The target was a MarR family DNA-binding transcriptional regulator from Negativicutes, possibly a single domain of it: MNKHRQLVEKIIKFGNAYAHIYNKQMNYHADIDFSAAQIQVMEYVLENEDQNMSEIAKRLGITRSAFSKNVTKLMNKGLLEKFHCNNNQKQFFLKITPRGEMVYKEYSKFIFEKIFKEMFALIDQIPQQHEVTMAKMLDVFAEKIILFENEENKRT

The starting binder was a nanobody (VHH) of 124 residues: QVQLQESGGGLVQAGGSLRLSCAASGRGSFARIMGWFRQAPGKEREFVATVDRWIGTLVYADFVKGRFTLSRDNAKNMVYLQMNSLKPEDTAVYYCGASRGSSSRGRNLSRFYWGQGTQVTVSS

Structure prediction before any mutation:
Amino acid sequence: MNKHRQLVEKIIKFGNAYAHIYNKQMNYHADIDFSAAQIQVMEYVLENEDQNMSEIAKRLGITRSAFSKNVTKLMNKGLLEKFHCNNNQKQFFLKITPRGEMVYKEYSKFIFEKIFKEMFALIDQIPQQHEVTMAKMLDVFAEKIILFENEENKRT
Amino acid sequence: QVQLQESGGGLVQAGGSLRLSCAASGRGSFARIMGWFRQAPGKEREFVATVDRWIGTLVYADFVKGRFTLSRDNAKNMVYLQMNSLKPEDTAVYYCGASRGSSSRGRNLSRFYWGQGTQVTVSS
Repeated sequence: MNKHRQLVEKIIKFGNAYAHIYNKQMNYHADIDFSAAQIQVMEYVLENEDQNMSEIAKRLGITRSAFSKNVTKLMNKGLLEKFHCNNNQKQFFLKITPRGEMVYKEYSKFIFEKIFKEMFALIDQIPQQHEVTMAKMLDVFAEKIILFENEENKRT
Repeated sequence: QVQLQESGGGLVQAGGSLRLSCAASGRGSFARIMGWFRQAPGKEREFVATVDRWIGTLVYADFVKGRFTLSRDNAKNMVYLQMNSLKPEDTAVYYCGASRGSSSRGRNLSRFYWGQGTQVTVSS
């Protein structure tokens, strides 16, 4: 009997639900459609303004090609800017625009009220030491899935 | 680009109180996460309390629960830390920190912007 079966099933159900919307262009209470993937890019740029595009893509755990496609879409929407560092014409840096900040702020308020508010209230009931263990479990799970996918791609 | 200025530190006896203030300017006026961290000599900087200024959630480190209260004045771009029932082990430099993204509360400090710090000394 696998005593962890219910929890694993809930994690998988969440993963399936998230996968349905990850690349889907949706309106999150702003006048612009964007995907969860594009929101993730904007979030990481906001947190890592001193890192070049390669460094940010690595932190997101996606290919440079996938990252670059999302950056291009966000630039076309006026939400991101790309620039060169002083003496390094091959390294590009990203900056969120004032419009991008406004859109991300409206998204954040909307998604908190619609999706995360109840979840955060439940997470706040978890002692910090156990929250750390839960986060590590999810990291390991994600890493194993990525490794499995990579091995399957090599065989095909 | 982000400028944070702390004030309100000082010397206080055990059991006493202090109120720390942090003013944000420049791009710090748009910071989403703001709050307080502390660092004793020879130790790593540790999370004390933060607020998500966009959605209003407050988070406190377990060791300060019940003794410290974080508050804010968004019109003035200020956050405050009311520190009561101070103990000698609370002695540290207290830093105001800010992040424009929804960074983890005290688990990923590499992308926070910092003030210069204010010394808090609690004598026994």

Residues are numbered sequentially along each chain, with no antibody numbering scheme. All structures and effects described here were predicted by computation and judged at the interface, and none was measured.

The site was mostly helical. One side of it was acidic, with the target's E43, E47, E49 and E101 lying around L46. The other offered the rings of Y104 and F112, along with K105, S108 and K109.

The starting nanobody met the acidic side mainly with CDR3. Its R100 rested on the target's L46 and formed salt bridges with E49 and E101, while its S102 and S103 hydrogen-bonded to E43 and E47. Its R111 contacted the target's N48 and D50, but also sat near the positive R59. In CDR2, W54 lay against the target's Y104, K105 and S108, I55 against K109 and F112, and T57 against F112. From CDR1, R27 paired with the target's E49 and R32 hydrogen-bonded to S108. Mutations below always refer to the binder.

The first variant, R107Y, scored about level with the starting design. This CDR3 arginine had only grazed the target's V132, and the tyrosine found no lasting partner. Elsewhere, the binder's F30 settled against the target's E101 and its T57 left F112, with no net benefit. The starting design stayed in place.

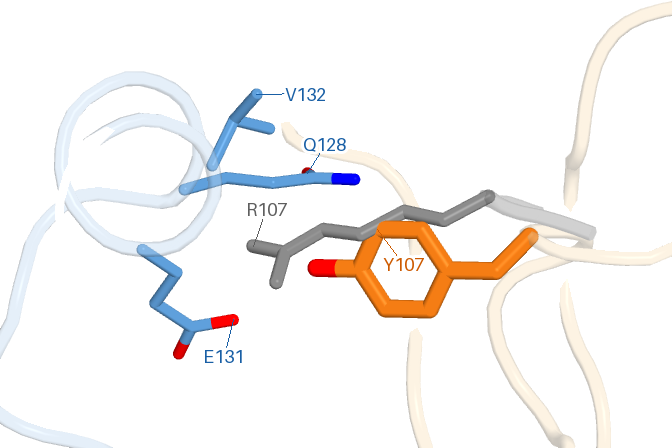
R107Y near the target's Q128, E131 and V132, with the old side chain in gray, the new one in orange and target residues in blue. Each close-up shows one of several predicted models, with close polar atoms joined by dashes; a bond that most other predictions lack is treated as absent in the text.

R107L, at the same position, was expected to leave affinity essentially unchanged. Leucine made no steady contact either, although the binder's R105 picked up a salt bridge with the target's E131. With charged, aromatic and aliphatic residues all faring alike, position 107 seemed to contribute little in this design, and the mutation was not kept.

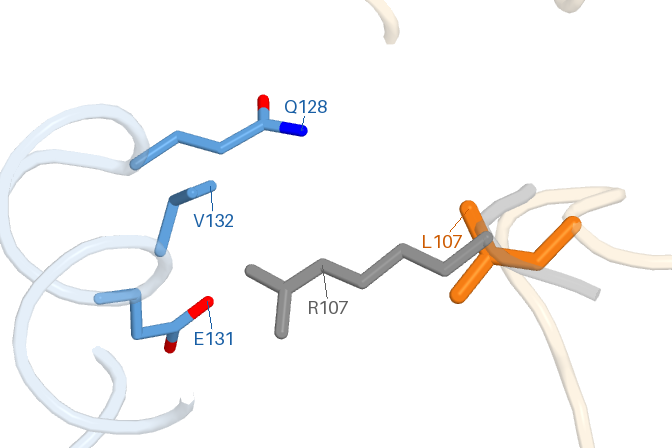
R107L beside the target's Q128, E131 and V132.

R32N+W54E+N108D+R111S was predicted to destabilize the complex severely, and it could not be placed on the target with confidence. It replaced the binder's partner for the target's S108, the ring lying on Y104 and K105, and the arginine that reached N48 and D50. The remaining mutation hit a CDR3 residue that only brushed the target's R59. Together they made the binder much more negative against a partly acidic site, a plausible problem, though no single mutation could be blamed.

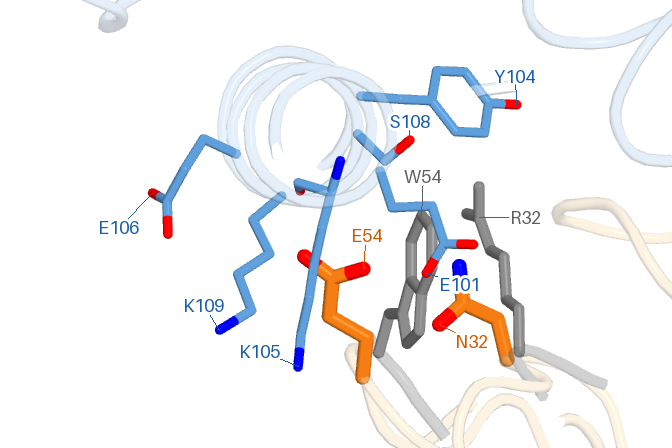
W54E and R32N overlaid on the earlier design's pose, among the target's E101, Y104, K105, S108 and K109.

S99D scored far below the starting design and gave no reliable binding pose. The CDR3 serine had made no steady contact with the target, so lost contacts could not explain this. The aspartate may have been repelled by the target's nearby E47, or it may have disturbed the shape of the loop.

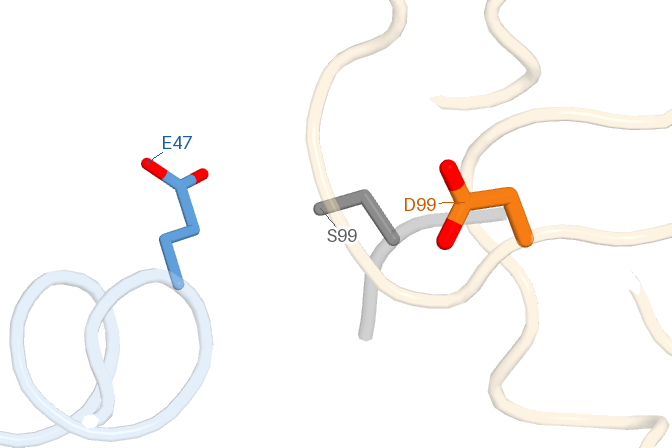
S99D and the target's E47.

R32I+I55L+R100S+R107P was expected to reduce affinity sharply, and its placement was uncertain. The residues replaced had supplied the hydrogen bond to the target's S108, packing on K109, F112 and L46, and the salt bridges to E49 and E101. Proline also restricted the CDR3 backbone. Any of these changes could have contributed.

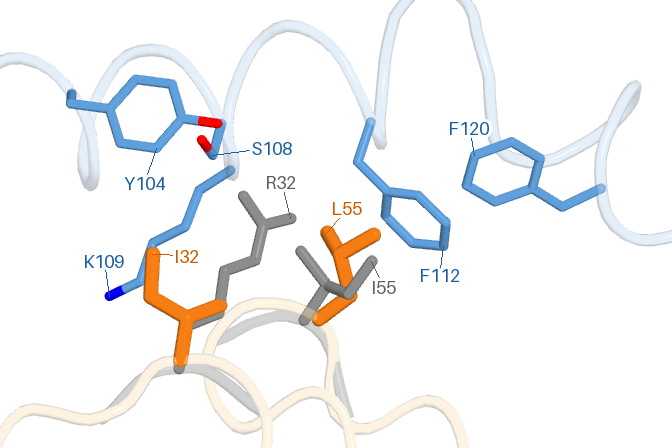
I55L and R32I superimposed on the earlier pose, with the target's Y104, S108, K109 and F112.

R100G was predicted to destabilize the complex, again without a dependable pose. This variant isolated the CDR3 arginine, which suited its surroundings well: its hydrocarbon stem could lie on the target's L46 while its charged tip reached E49 and E101. Glycine could do neither and probably loosened the loop too. The starting design remained the best so far.

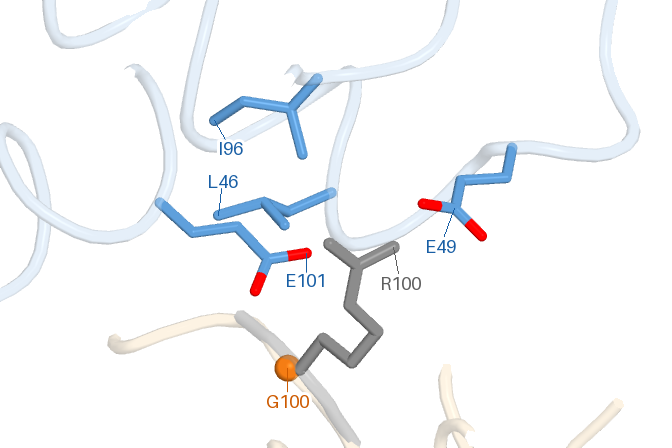
R100G placed on the earlier pose, near the target's L46, E49 and E101.

W54F was expected to enhance affinity substantially, and it became the best design so far. The smaller CDR2 ring still packed on the target's Y104 and K105 but no longer on S108. Around it, the binder's F30 gained contact with E101, its R32 hydrogen-bonded to Y104, and the backbone of its S102 bonded to E43. The binder's T57 and R111 lost their packing on F112 and N48, respectively. A reasonable inference is that phenylalanine kept the useful aromatic surface while letting the neighboring loops sit better.

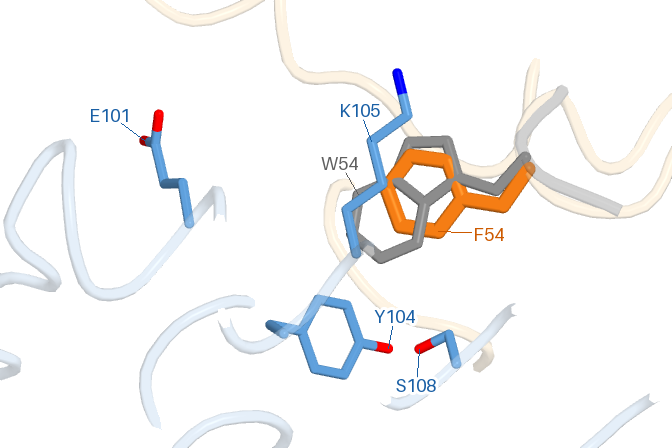
W54F against the target's E101, Y104, K105 and S108.

Built on that design, F30Y+G101W+S103R scored far below it, with no convincing pose. In CDR1, F30 had nestled against the target's L46, E101 and Y104. In CDR3, G101 had lightly touched E43, E47 and Y104, and S103 had held E47 through both backbone and side chain. All the replacements were larger, so crowding was a likely cause, even though arginine's charge might seem to suit the glutamates.

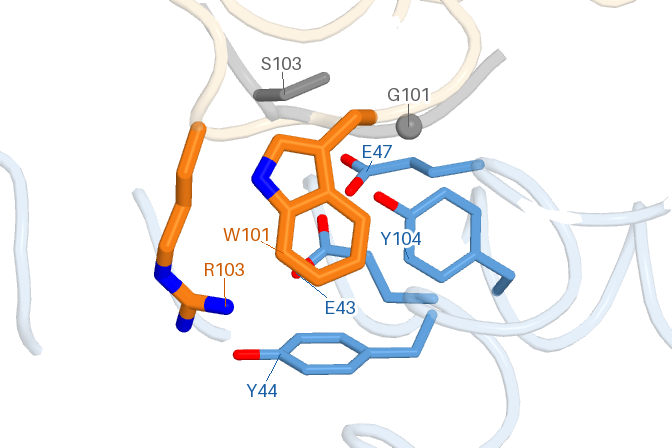
G101W and S103R overlaid on the earlier pose, with the target's E43, Y44, E47 and Y104.

With S102N, predicted affinity stayed about where it was. Asparagine lost the serine's side-chain hydrogen bond to the target's E43 but preserved the backbone bonds to E43, E47 and Y104. The binder's F54 added packing on S108, and its S103 on E43 and Y44. The variant was not kept, but it suggested that this CDR3 position worked mainly through its backbone.

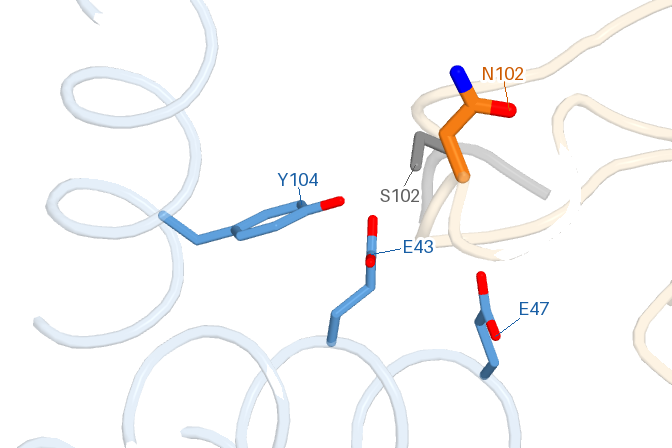
S102N next to the target's E43, E47 and Y104.

R32S+S99F+R100W+S102K was predicted to be strongly destabilizing, and no trustworthy pose emerged. It removed the CDR1 arginine that now held the target's Y104 and S108, as well as the CDR3 arginine paired with E49 and E101. It also put bulky residues in place of serines beside E47. Losing R100 was a natural suspect given R100G, but the effects could not be separated.

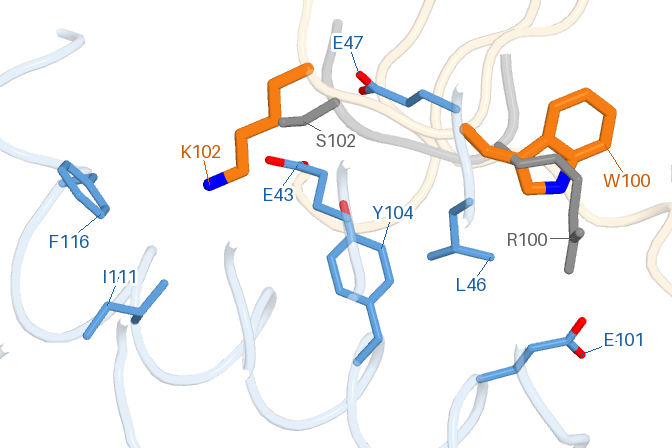
S102K and R100W laid onto the earlier pose, near the target's E43, L46, E47, E101 and Y104.

S102A+G106Y+R107Y, all in CDR3, scored above the best design so far and replaced it. A102 kept the backbone bonds to the target's E43 and E47, while losing the one to Y104 and the serine's side-chain bond. Y106, like the glycine before it, made no steady contact, but the binder's Y107 now packed on the target's V132 and A135. The binder's S103 also gained packing on Y44, and its R111 bonded to N48 and lay against R59. R107Y alone had made no difference in the starting design, so its new contacts apparently depended on context, and the gain could only be credited to the set.

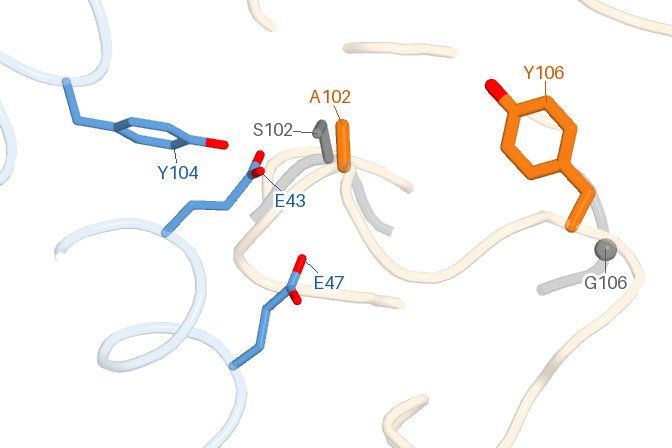
S102A and G106Y, shown with the target's E43, E47 and Y104.

I55V was predicted to leave the complex about as stable as before. The shorter CDR2 side chain packed on the target's F112 just as isoleucine had, and the binder's R27 gained a salt bridge with E101. Either branched hydrophobic residue seemed adequate here, and the best design so far kept its isoleucine.

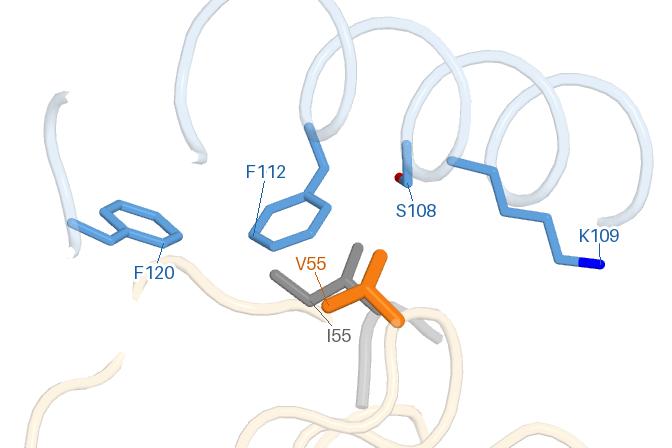
I55V near the target's S108, K109, F112 and F120.

F54L+R100K+A102G+R105Q was expected to reduce affinity greatly, leaving no well-defined pose. Each swap looked mild, and the binder's R105 had no steady contact to lose. However, leucine lacked the flat ring that had lain on the target's Y104 and K105, lysine lacked arginine's broad tip for E49 and E101, and glycine could loosen the backbone facing E43 and E47. These costs may have added up.

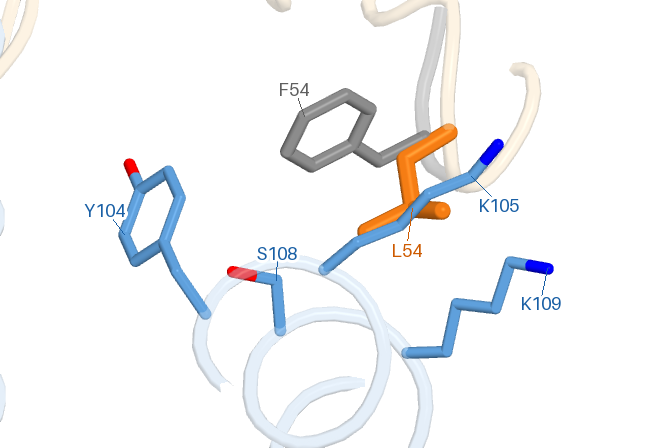
F54L superimposed on the earlier pose, with the target's Y104, K105, S108 and K109.

R100D scored far below the best design so far and could not be positioned reliably. Aspartate was probably too short to reproduce the packing on the target's L46, and it brought a negative charge to where arginine had paired with E49 and E101. Along with R100G, this pointed to a need for length and positive charge at this position.

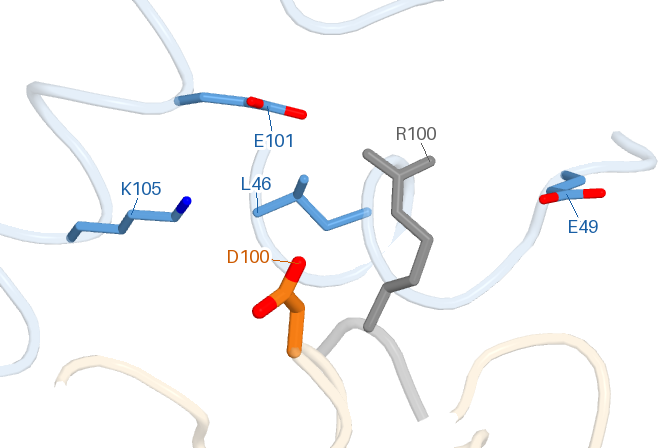
R100D among the target's L46, E49, E101 and K105.

F30Y+I55Y+R100Y+A102S was predicted to destabilize the complex markedly, and its pose was unresolved. Serine at position 102 had been tolerated earlier, which made the tyrosines more suspect. They added a hydroxyl to the ring lying on the target's L46, E101 and Y104, put more bulk beside F112, and removed the charge that paired with E49 and E101.

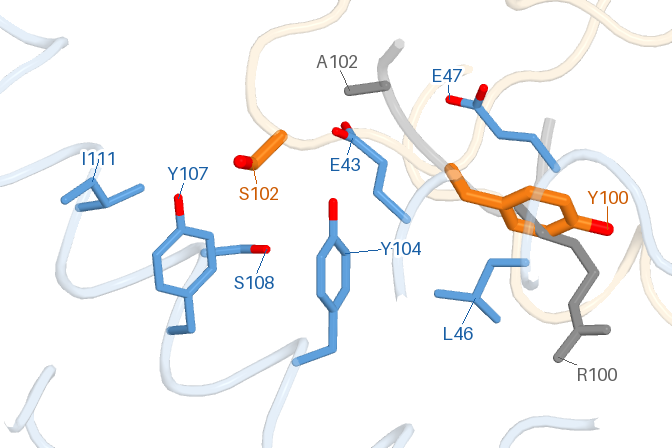
R100Y and A102S near the target's E43, L46, E47 and Y104.

A31I+I55V+L58T+L109Q was expected to enhance affinity and was carried forward. V55 retained the packing on the target's F112, while the binder's positions 31 in CDR1, 58 in CDR2 and 109 in CDR3 made no steady contact before or after. The binder's Y107 actually lost its packing on the target's A135, so the contacts did not explain the gain. Since I55V alone had been neutral, the other mutations probably contributed, perhaps by shaping the loops.

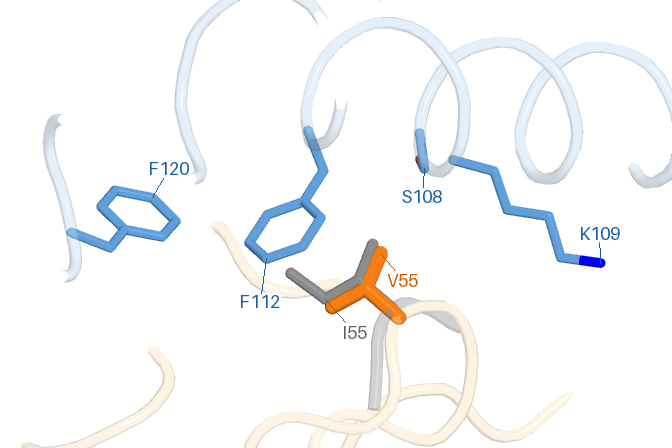
I55V with the target's S108, K109, F112 and F120.

S104A scored much the same as the best design so far. The CDR3 serine had no steady partner, and alanine only skimmed the target's E47. The hydroxyl appeared dispensable, but removing it brought no benefit and the mutation was not kept.

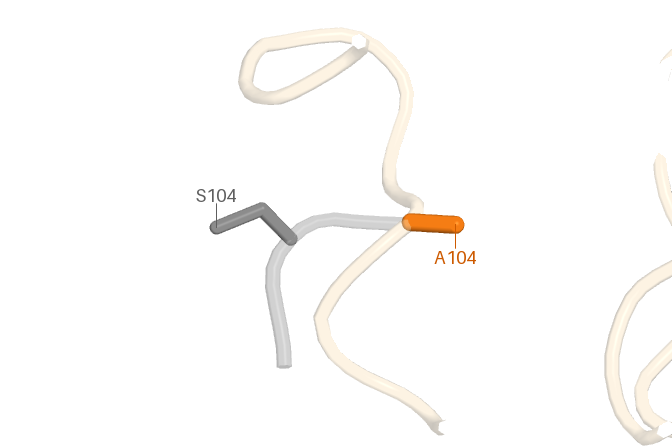
S104A, with no target residue close enough to be drawn.

The best design overall combined A31I+W54F+I55V+L58T+S102A+G106Y+R107Y+L109Q. It scored far above the start and had a confidently predicted interface.

Its sequence was: QVQLQESGGGLVQAGGSLRLSCAASGRGSFIRIMGWFRQAPGKEREFVATVDRFVGTTVYADFVKGRFTLSRDNAKNMVYLQMNSLKPEDTAVYYCGASRGASSRYYNQSRFYWGQGTQVTVSS

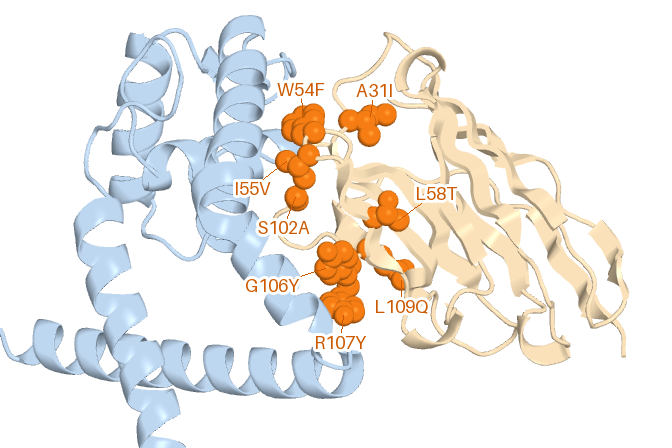
The whole final complex, with the target in pale blue, the binder in pale orange and side chains that differ from the start as orange spheres.

On the acidic side of this target, the predictions favored a long, positive side chain at binder position 100, where arginine ended up lying on the target's L46 and pairing with E49. Beside it, they favored small residues at binder positions 102 and 103, presenting backbone to the target's E43 and E47, with S103 also bonding to E47 through its side chain and packing on Y44.

Around the target's Y104, the best design used the binder's F30, R32 and F54. Phenylalanine over tryptophan at position 54 was the only gain traced to a single mutation. Valine or isoleucine at binder position 55 served for the target's F112, joined in the final model by T57, while the framework's Y60 and D62 hydrogen-bonded to the target's Q128.

The predictions argued most clearly against aspartate at binder positions 99 and 100, and against stripping away the R100 side chain. More tentatively, because these changes came only in combinations, they disfavored replacing the binder's F30 or R32, giving up the ring at position 54, or crowding positions 101 to 103 with large side chains.